A nanobody against a phage major tail protein

We start with a nanobody that sits against the strands and neighbouring loops of a TP901-1 family phage major tail protein from Ruminococcus, mostly through CDR2 and CDR3. All structures and outcomes here are computed rather than measured, with each variant judged by a model's assessment of its interface.

The target sequence: MGKLVKRSQRRAYYGVPAAESGTTTYTRMTKFTSLSKSKNPKTYSRQYVDEDAAIEDVVGYAESISYAFDEEVGNTVHADIANIADEEQLGEDAVREIIVVFLDQEGETSGSKRAVKRSYAVIPNGEGDKVEAYTRAGDFKCRGPQVFGEVTSTDDWKTVTFTADT

The starting design: AVQLQASGGGFVQPGGSLRLSCAASGFYVEYYAMGWFRQAPGKEREFVSWINGVLGSTYYEDSVKGRFTISRDNSKNTVYLQMNSLRAEDTATYYCAADSSIDSDDDLYDYWGQGTQVTVSS

Predicted complex (target, then binder):
């Protein structure tokens, strides 16, 4: 009877740019074999011109999410990531938003859930520019701060609408 | 490399208290779901408590609510389990674990520490 029971039901949503409207649709990240988070602080050393000693601050995190999936036909999230890899998109063209929704945490608005959104650079495994119809892998590298807020859904949590905290 | 080191177990009389510690390296506890699990001899491993690393929300198995408190100290990268009003049925090996997934529908944790023994006996 002592099965593991996880109380935090996390759901990841990926911001797919919508060609039709120019808006982003945050779509559930399904059929991933790995979505794992790590965080390594980046430090920044600076020395002011009028001081003798360098100051070392933690100025950001080298957060990454390792991802892997077997590419699924009709999966718009897989397709967008695959397109970034296959077209070797760089810079801002390879930046996407990911929202992590905590379905066990109610927001202030009725029916909403707590969530955190963050921008990431999509970094495919660069040694393989061609991707067969099988495993794709890479990392999402942090490109901005966490934005706390809440989400709602009108399509049974297939997509979400994000509202940042004030 | 990711490591979790659990400590603070021991022998205690019924009604006593213990504080378990789980020191993490290779990641920051404020960004993972961190949990305590226990396994008594001849029983399956069971959930005790966990903390949502991002939101800081806490959760408890019903049998430990009001007696156990999970907390964290981000400056020490450590998660704690304060166990009060201990009972004989709390006797078990206690494990800390981390779930690094950002999308999870199941009960799996991908990082586990070695256990620390808690024995409650008169």
């Amino acid at each position: 009877m002592g099965k593991l029971v996880k109380r935090s039901q996390r759901r990841a949503y990926y911001g797919v740019p919508a060609a039709e409207s120019g808006t982003t649709t945050y779509t559930r990240m399904t059929k991933f074999t790995s979505l794992s988070k790590s965080k390594n602080p980046k430090t920044y050393s600076r020395q002011y011109v009028d001081e003798d000693a360098a100051i070392e601050d933690v100025v950001g995190y080298a957060e990454s999410i390792s991802y892997a999936f077997d590419e699924e036909v009709g999966n718009t999230v897989h397709a967008d990531i695959a397109n970034i890899a296959d077209e070797e998109q760089l810079g801002e063209d390879a930046v996407r938003e990911i929202i992590v929704v905590f379905l066990d945490q109610e927001g202030e608005t009725s029916g909403s859930k707590r969530a955190v959104k963050r921008s990431y650079a999509v970094i495919p495994n660069g040694e393989g520019d061609k991707v067969e119809a099988y495993t794709r892998a890479g990392d999402f590298k942090c490109r901005g701060p966490q934005v706390f807020g809440e989400v709602t859904s009108t399509d049974d949590w297939k997509t979400v609408t994000f509202t940042a905290d004030t | 490399a990711v490591q979790l080191q659990a400590s603070g177990g021991g022998f205690v009389q019924p009604g006593g208290s213990l504080r378990l510690s789980c020191a993490a390296s290779g990641f920051y506890v404020e960004y993972y779901a961190m949990g305590w699990f226990r396994q008594a001899p001849g029983k399956e491993r069971e959930f005790v408590s966990w903390i949502n690393g991002v939101l800081g929300s806490t959760y408890y198995e019903d049998s430990v609510k009001g007696r156990f408190t999970i907390s964290r100290d981000n400056s020490k990268n450590t998660v704690y389990l304060q166990m009060n009003s201990l009972r004989a049925e709390d006797t078990a090996t206690y494990y800390c674990a981390a779930d690094s997934s950002i999308d999870s529908d199941d009960d799996l944790y991908d990082y586990w520490g070695q256990g620390t023994q808690v024995t409650v006996s008169s």

Numbering runs sequentially along each chain, not by an antibody scheme. In CDR3, Ser100, Ile102 and Ser104 form backbone hydrogen bonds with target Lys37, Leu35 and Arg10, while Asp99, Asp103 and Asp105 form salt bridges with target Arg10, Arg28 and Arg11. In CDR2, Val54 and Leu55 cover the target's Phe102 and Phe148. Each variant is made from, and compared with, the best so far, our working design.

The first variant, W50E+S101V+I102Y, ranks lower. Beforehand, Trp50 lies against target Arg7 and Ser8, the Ser101 backbone bonds to target Arg10, and Ile102 nestles among target Ala12, Leu35, Ile65 and Val100. The model cannot place this variant reliably. Tyrosine may be too large for the isoleucine's site, but any of the substitutions could be responsible.

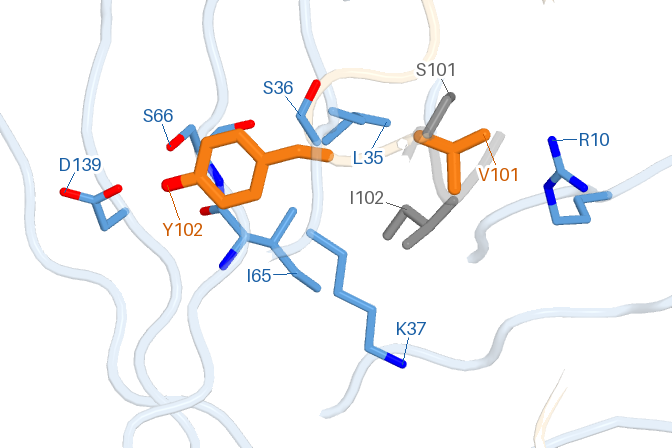
I102Y and S101V laid onto the earlier pose near target Arg10, Leu35 and Ile65, with old side chains gray, new ones orange and target residues blue. Dashes in these pictures mark polar contacts in a single prediction; a bond that most other predictions lack is treated as absent in the text.

With S104Y, computed binding goes down. Ser104 uses its backbone to bond with target Arg10 and Arg11, and the tyrosine variant has no dependable placement. A large ring may be hard to fit where the chains run so close.

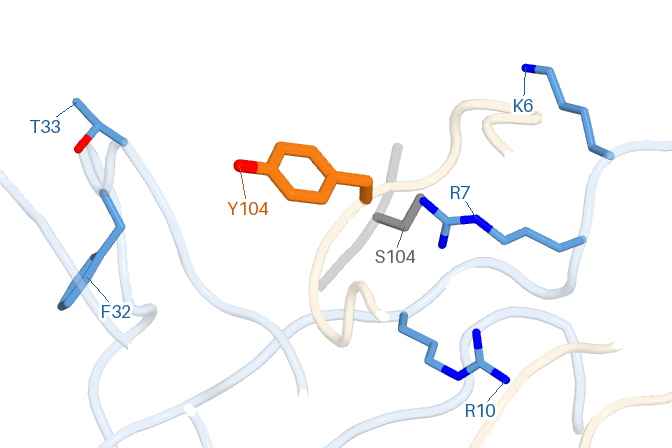
S104Y beside target Lys6, Arg7, Arg10 and Phe32.

D99Y is predicted to impair binding. It removes the carboxylate that pairs with target Arg10, a charge tyrosine cannot supply. That is a plausible cause, although the new arrangement is uncertain.

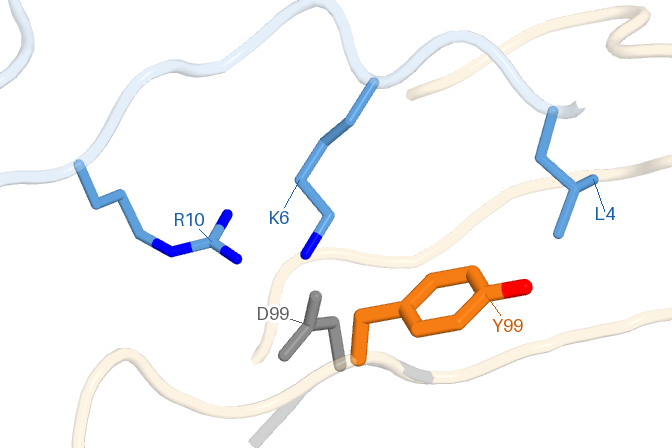
D99Y laid onto the earlier pose, with target Leu4, Lys6 and Arg10.

S104L is less likely to bind, by the model. Leucine could in principle keep serine's backbone bonds, yet no trustworthy complex emerges. Together with the tyrosine result, this suggests limited room for bulk, whether aromatic or aliphatic.

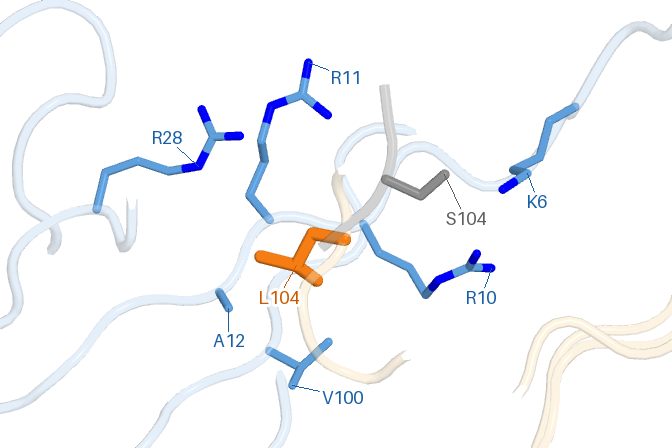
S104L laid onto the earlier pose, with target Arg10, Arg11 and Arg28.

S100Q ranks below the working design. Ser100 sits against target Lys37, bonded backbone to backbone. The longer glutamine might disturb that pairing, but its position is too uncertain to tell.

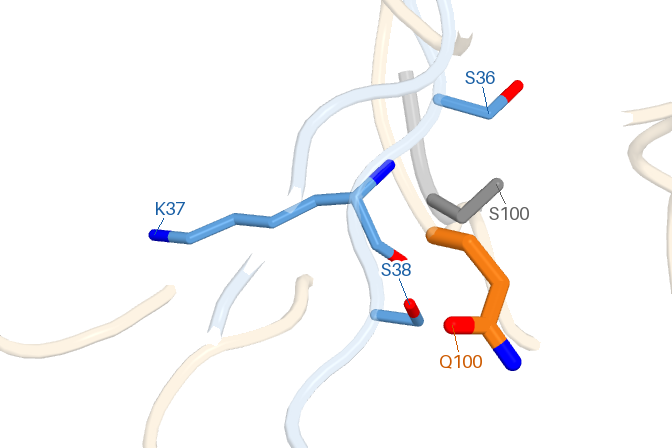
S100Q laid onto the earlier pose, with target Ser36, Lys37 and Ser38.

Y28D+S104D+L108E lowers computed binding. It replaces a ring that rests on target Tyr61, the serine bonded to target Arg10, and a leucine with no consistent target contact. The resulting geometry is unresolved, but adding acids is evidently not enough to suit this arginine-rich surface.

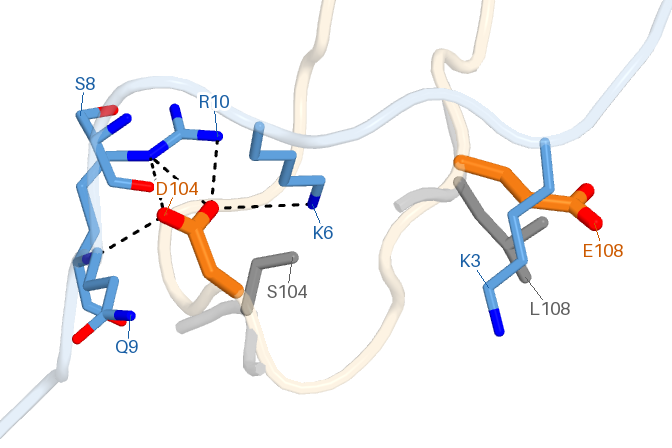
S104D and L108E near target Lys3, Lys6 and Arg10.

For Y109T, the prediction is weaker binding. Tyr109 has no lasting contact with the target, and the variant cannot be placed with confidence, so contacts do not explain the result. Perhaps the ring supports the shape of CDR3.

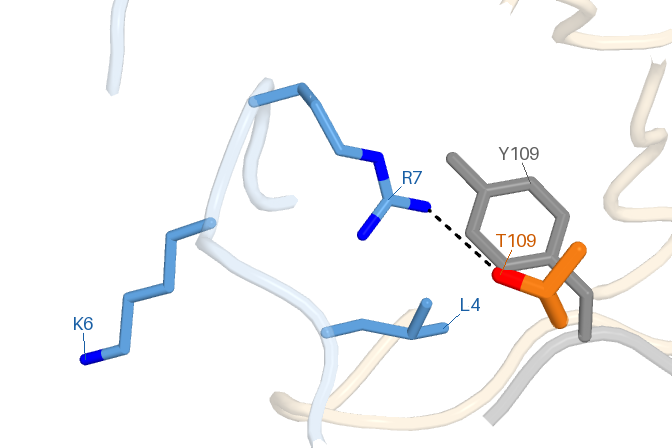
Y109T with target Leu4, Lys6 and Arg7.

A33I ranks far higher. In CDR1, Ala33 only grazes target Arg10, whereas isoleucine packs against both Ser8 and Arg10. The branched side chain probably fills space that a methyl leaves empty. Elsewhere, binder Tyr32 loses a hydrogen bond to target Ser38, and binder Phe47 leaves target Arg7. Ile33 enters the working design.

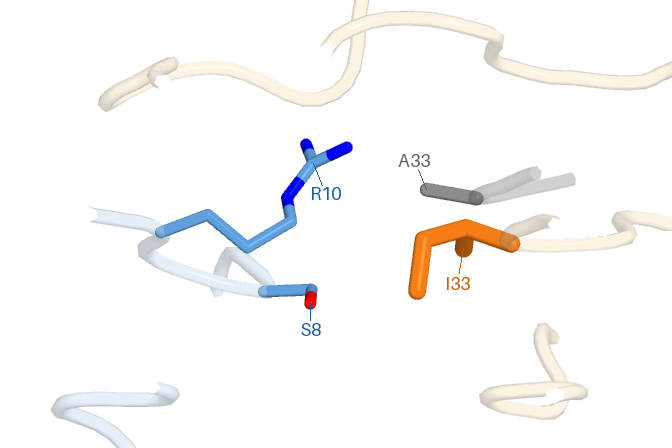
A33I beside target Ser8 and Arg10.

Y28D+V54T+D107G is predicted to weaken binding. Tyr28 rests on target Gly60 and Tyr61, while aspartate scarcely reaches Ala62. Val54 contacts target Phe102 and Val116, while the more polar threonine meets Phe148 instead. Glycine gives up Asp107's hydrogen bond to target Ser8 and its salt bridge with Arg10. Any of these losses could matter.

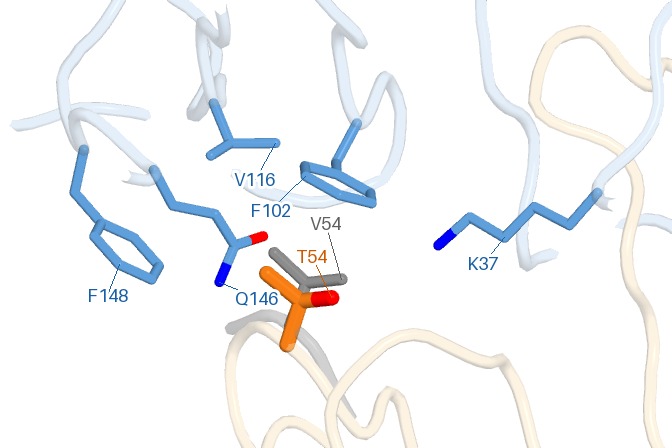
V54T among target Phe102, Val116 and Phe148.

With S101R, computed binding goes up. Serine and arginine make the same backbone hydrogen bond to target Arg10, so the local contacts offer no clear reason. Binder Trp50 does gain contact with target Asp104, which may reflect a small adjustment in fit. We carry Arg101 forward alongside Ile33.

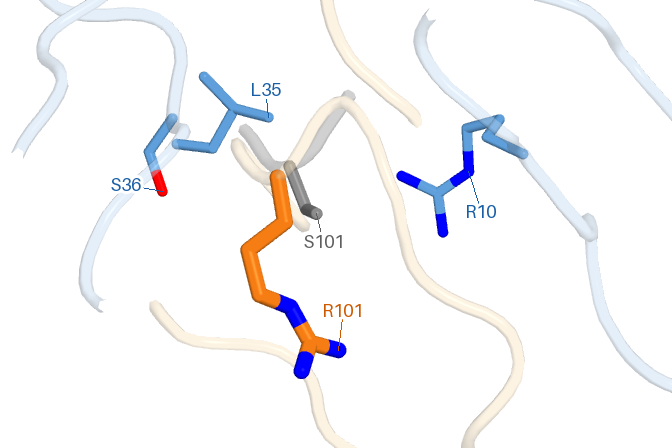
S101R near target Arg10, Leu35 and Ser36.

Y28D+I33A+S104D ranks far lower. Position 28 loses its contact, now with target Val59, and position 33 gives up its packing on target Ser8 and Arg10. The nanobody shifts, and Asp104 makes new hydrogen bonds and a salt bridge with target Arg10. Attractive local contacts can therefore accompany a poorer design. Undoing A33I probably contributes, though this variant does not isolate it.

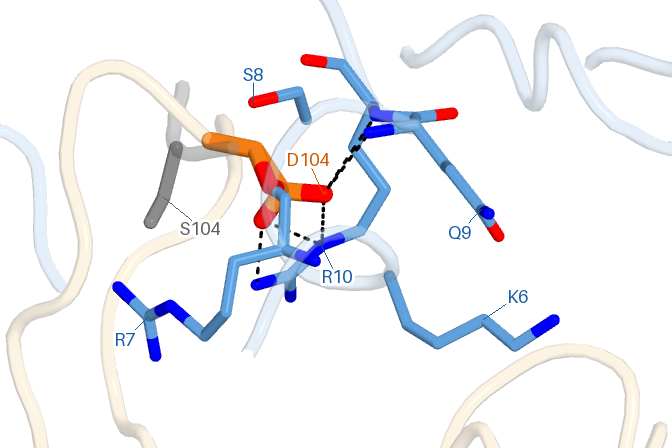
S104D beside target Ser8, Gln9 and Arg10.

By the model, L55A+D99E+S100G is much less likely to bind. Alanine shortens the leucine covering target Phe102, Gln105 and Phe148. Glutamate lengthens the acid paired with target Arg10, and glycine may loosen the backbone bonded to target Lys37. The complex is poorly defined, and we cannot separate these effects.

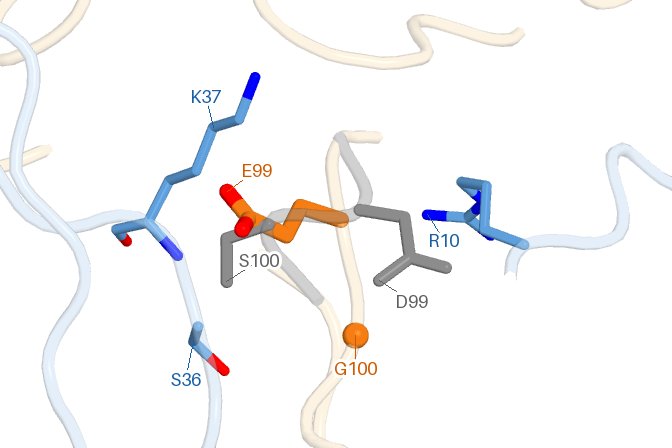
D99E and S100G laid onto the earlier pose, with target Arg10, Ser36 and Lys37.

W50Y leaves computed binding about the same. Tyrosine keeps the contacts with target Arg7 and Ser8, loses a hydrogen bond to the Lys6 backbone and makes one to target Asp104. Either aromatic ring seems to serve, and the working design keeps Trp50.

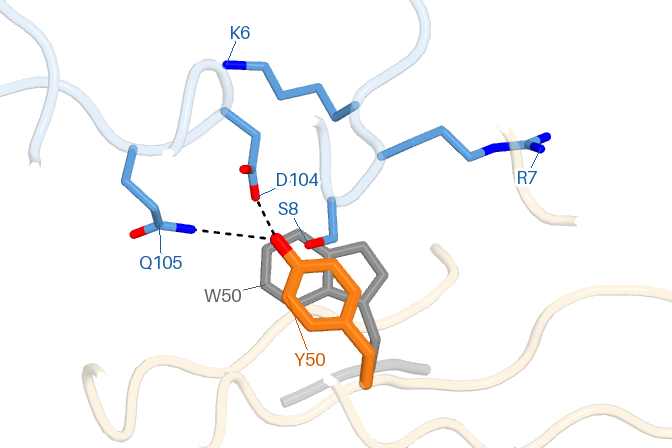
W50Y among target Lys6, Arg7, Ser8 and Asp104.

V29P+Y32M+D110S is predicted to improve binding. Positions 29 and 110 have no persistent target contact before or after, and Met32 only brushes target Lys37 and Ser38, where Tyr32 leaned on Lys37. Binder Tyr28 gains contact with target Asn40, while Trp50 and Asp107 lose packing on target Asp104 and Arg7. These contacts do not readily explain the gain, though proline may help shape CDR1. All three substitutions join the working design.

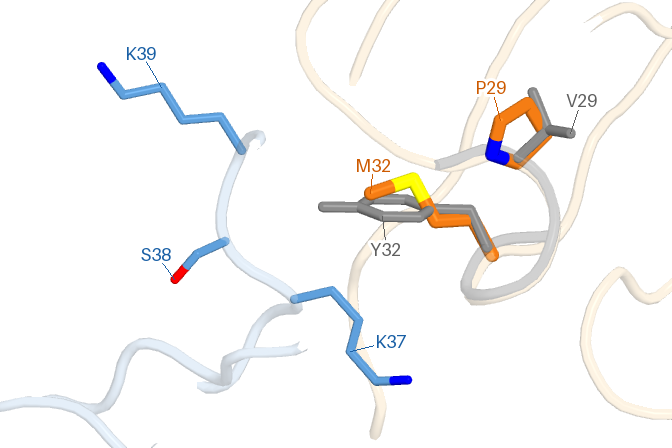
Y32M and V29P near target Lys37, Ser38 and Lys39.

V54K sends computed binding sharply down. Valine sits against target Phe102, Val116 and Phe148. Lysine still touches both rings and adds a hydrogen bond to target Gln146, but loses Val116. A long, charged side chain seems a poor exchange for a compact one on this hydrophobic patch.

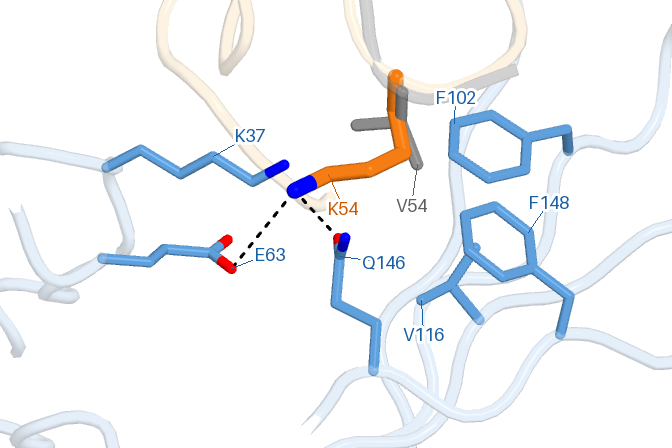
V54K among target Phe102, Val116, Gln146 and Phe148.

L55G+I102F+S104D ranks far below the working design. It strips the leucine from the target's phenylalanine patch, puts a rigid ring where isoleucine fits beside target Leu35 and Ile65, and adds charge where the backbone pairs with target Arg10. No reliable placement results, and each substitution may share in the loss.

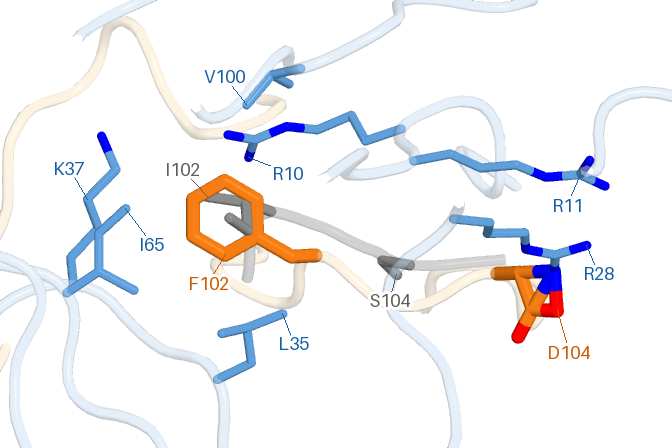
I102F and S104D with target Arg10, Leu35, Ile65 and Val100.

The best design overall is therefore V29P+Y32M+A33I+S101R+D110S, which ranks far higher than the start and has a confidently predicted interface.

Its sequence: AVQLQASGGGFVQPGGSLRLSCAASGFYPEYMIMGWFRQAPGKEREFVSWINGVLGSTYYEDSVKGRFTISRDNSKNTVYLQMNSLRAEDTATYYCAADSRIDSDDDLYSYWGQGTQVTVSS

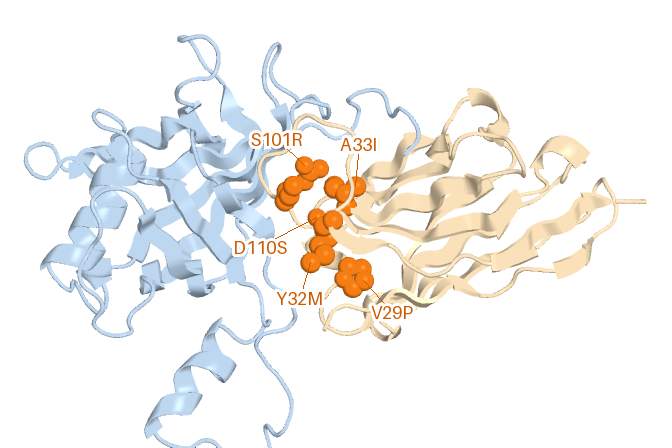
The whole final complex, with the target pale blue, the binder pale orange and side chains that differ from the start as orange spheres.

So what does this target want from a binder? The predictions favor a CDR3 whose backbone pairs with target Lys37, Leu35 and Arg10, with small serines at binder positions 100 and 104 and isoleucine at 102 in the hydrophobic site. Around target Arg10, they favor aspartate at binder position 99 and a branched hydrophobic side chain at 33. The target's phenylalanine patch suits nonpolar residues, valine and leucine, at binder positions 54 and 55. Position 50 accepts tryptophan or tyrosine. Arg101 and the combination of Pro29, Met32 and Ser110 are also preferred, for less clear reasons.

The predictions disfavor larger side chains at 100 and 104, lysine at 54, tyrosine in place of the acid at 99, and threonine in place of Tyr109. Aromatic rings at 102, aspartate at 28 and shortened side chains at 55 also look unpromising, although we see them only in combination with other substitutions.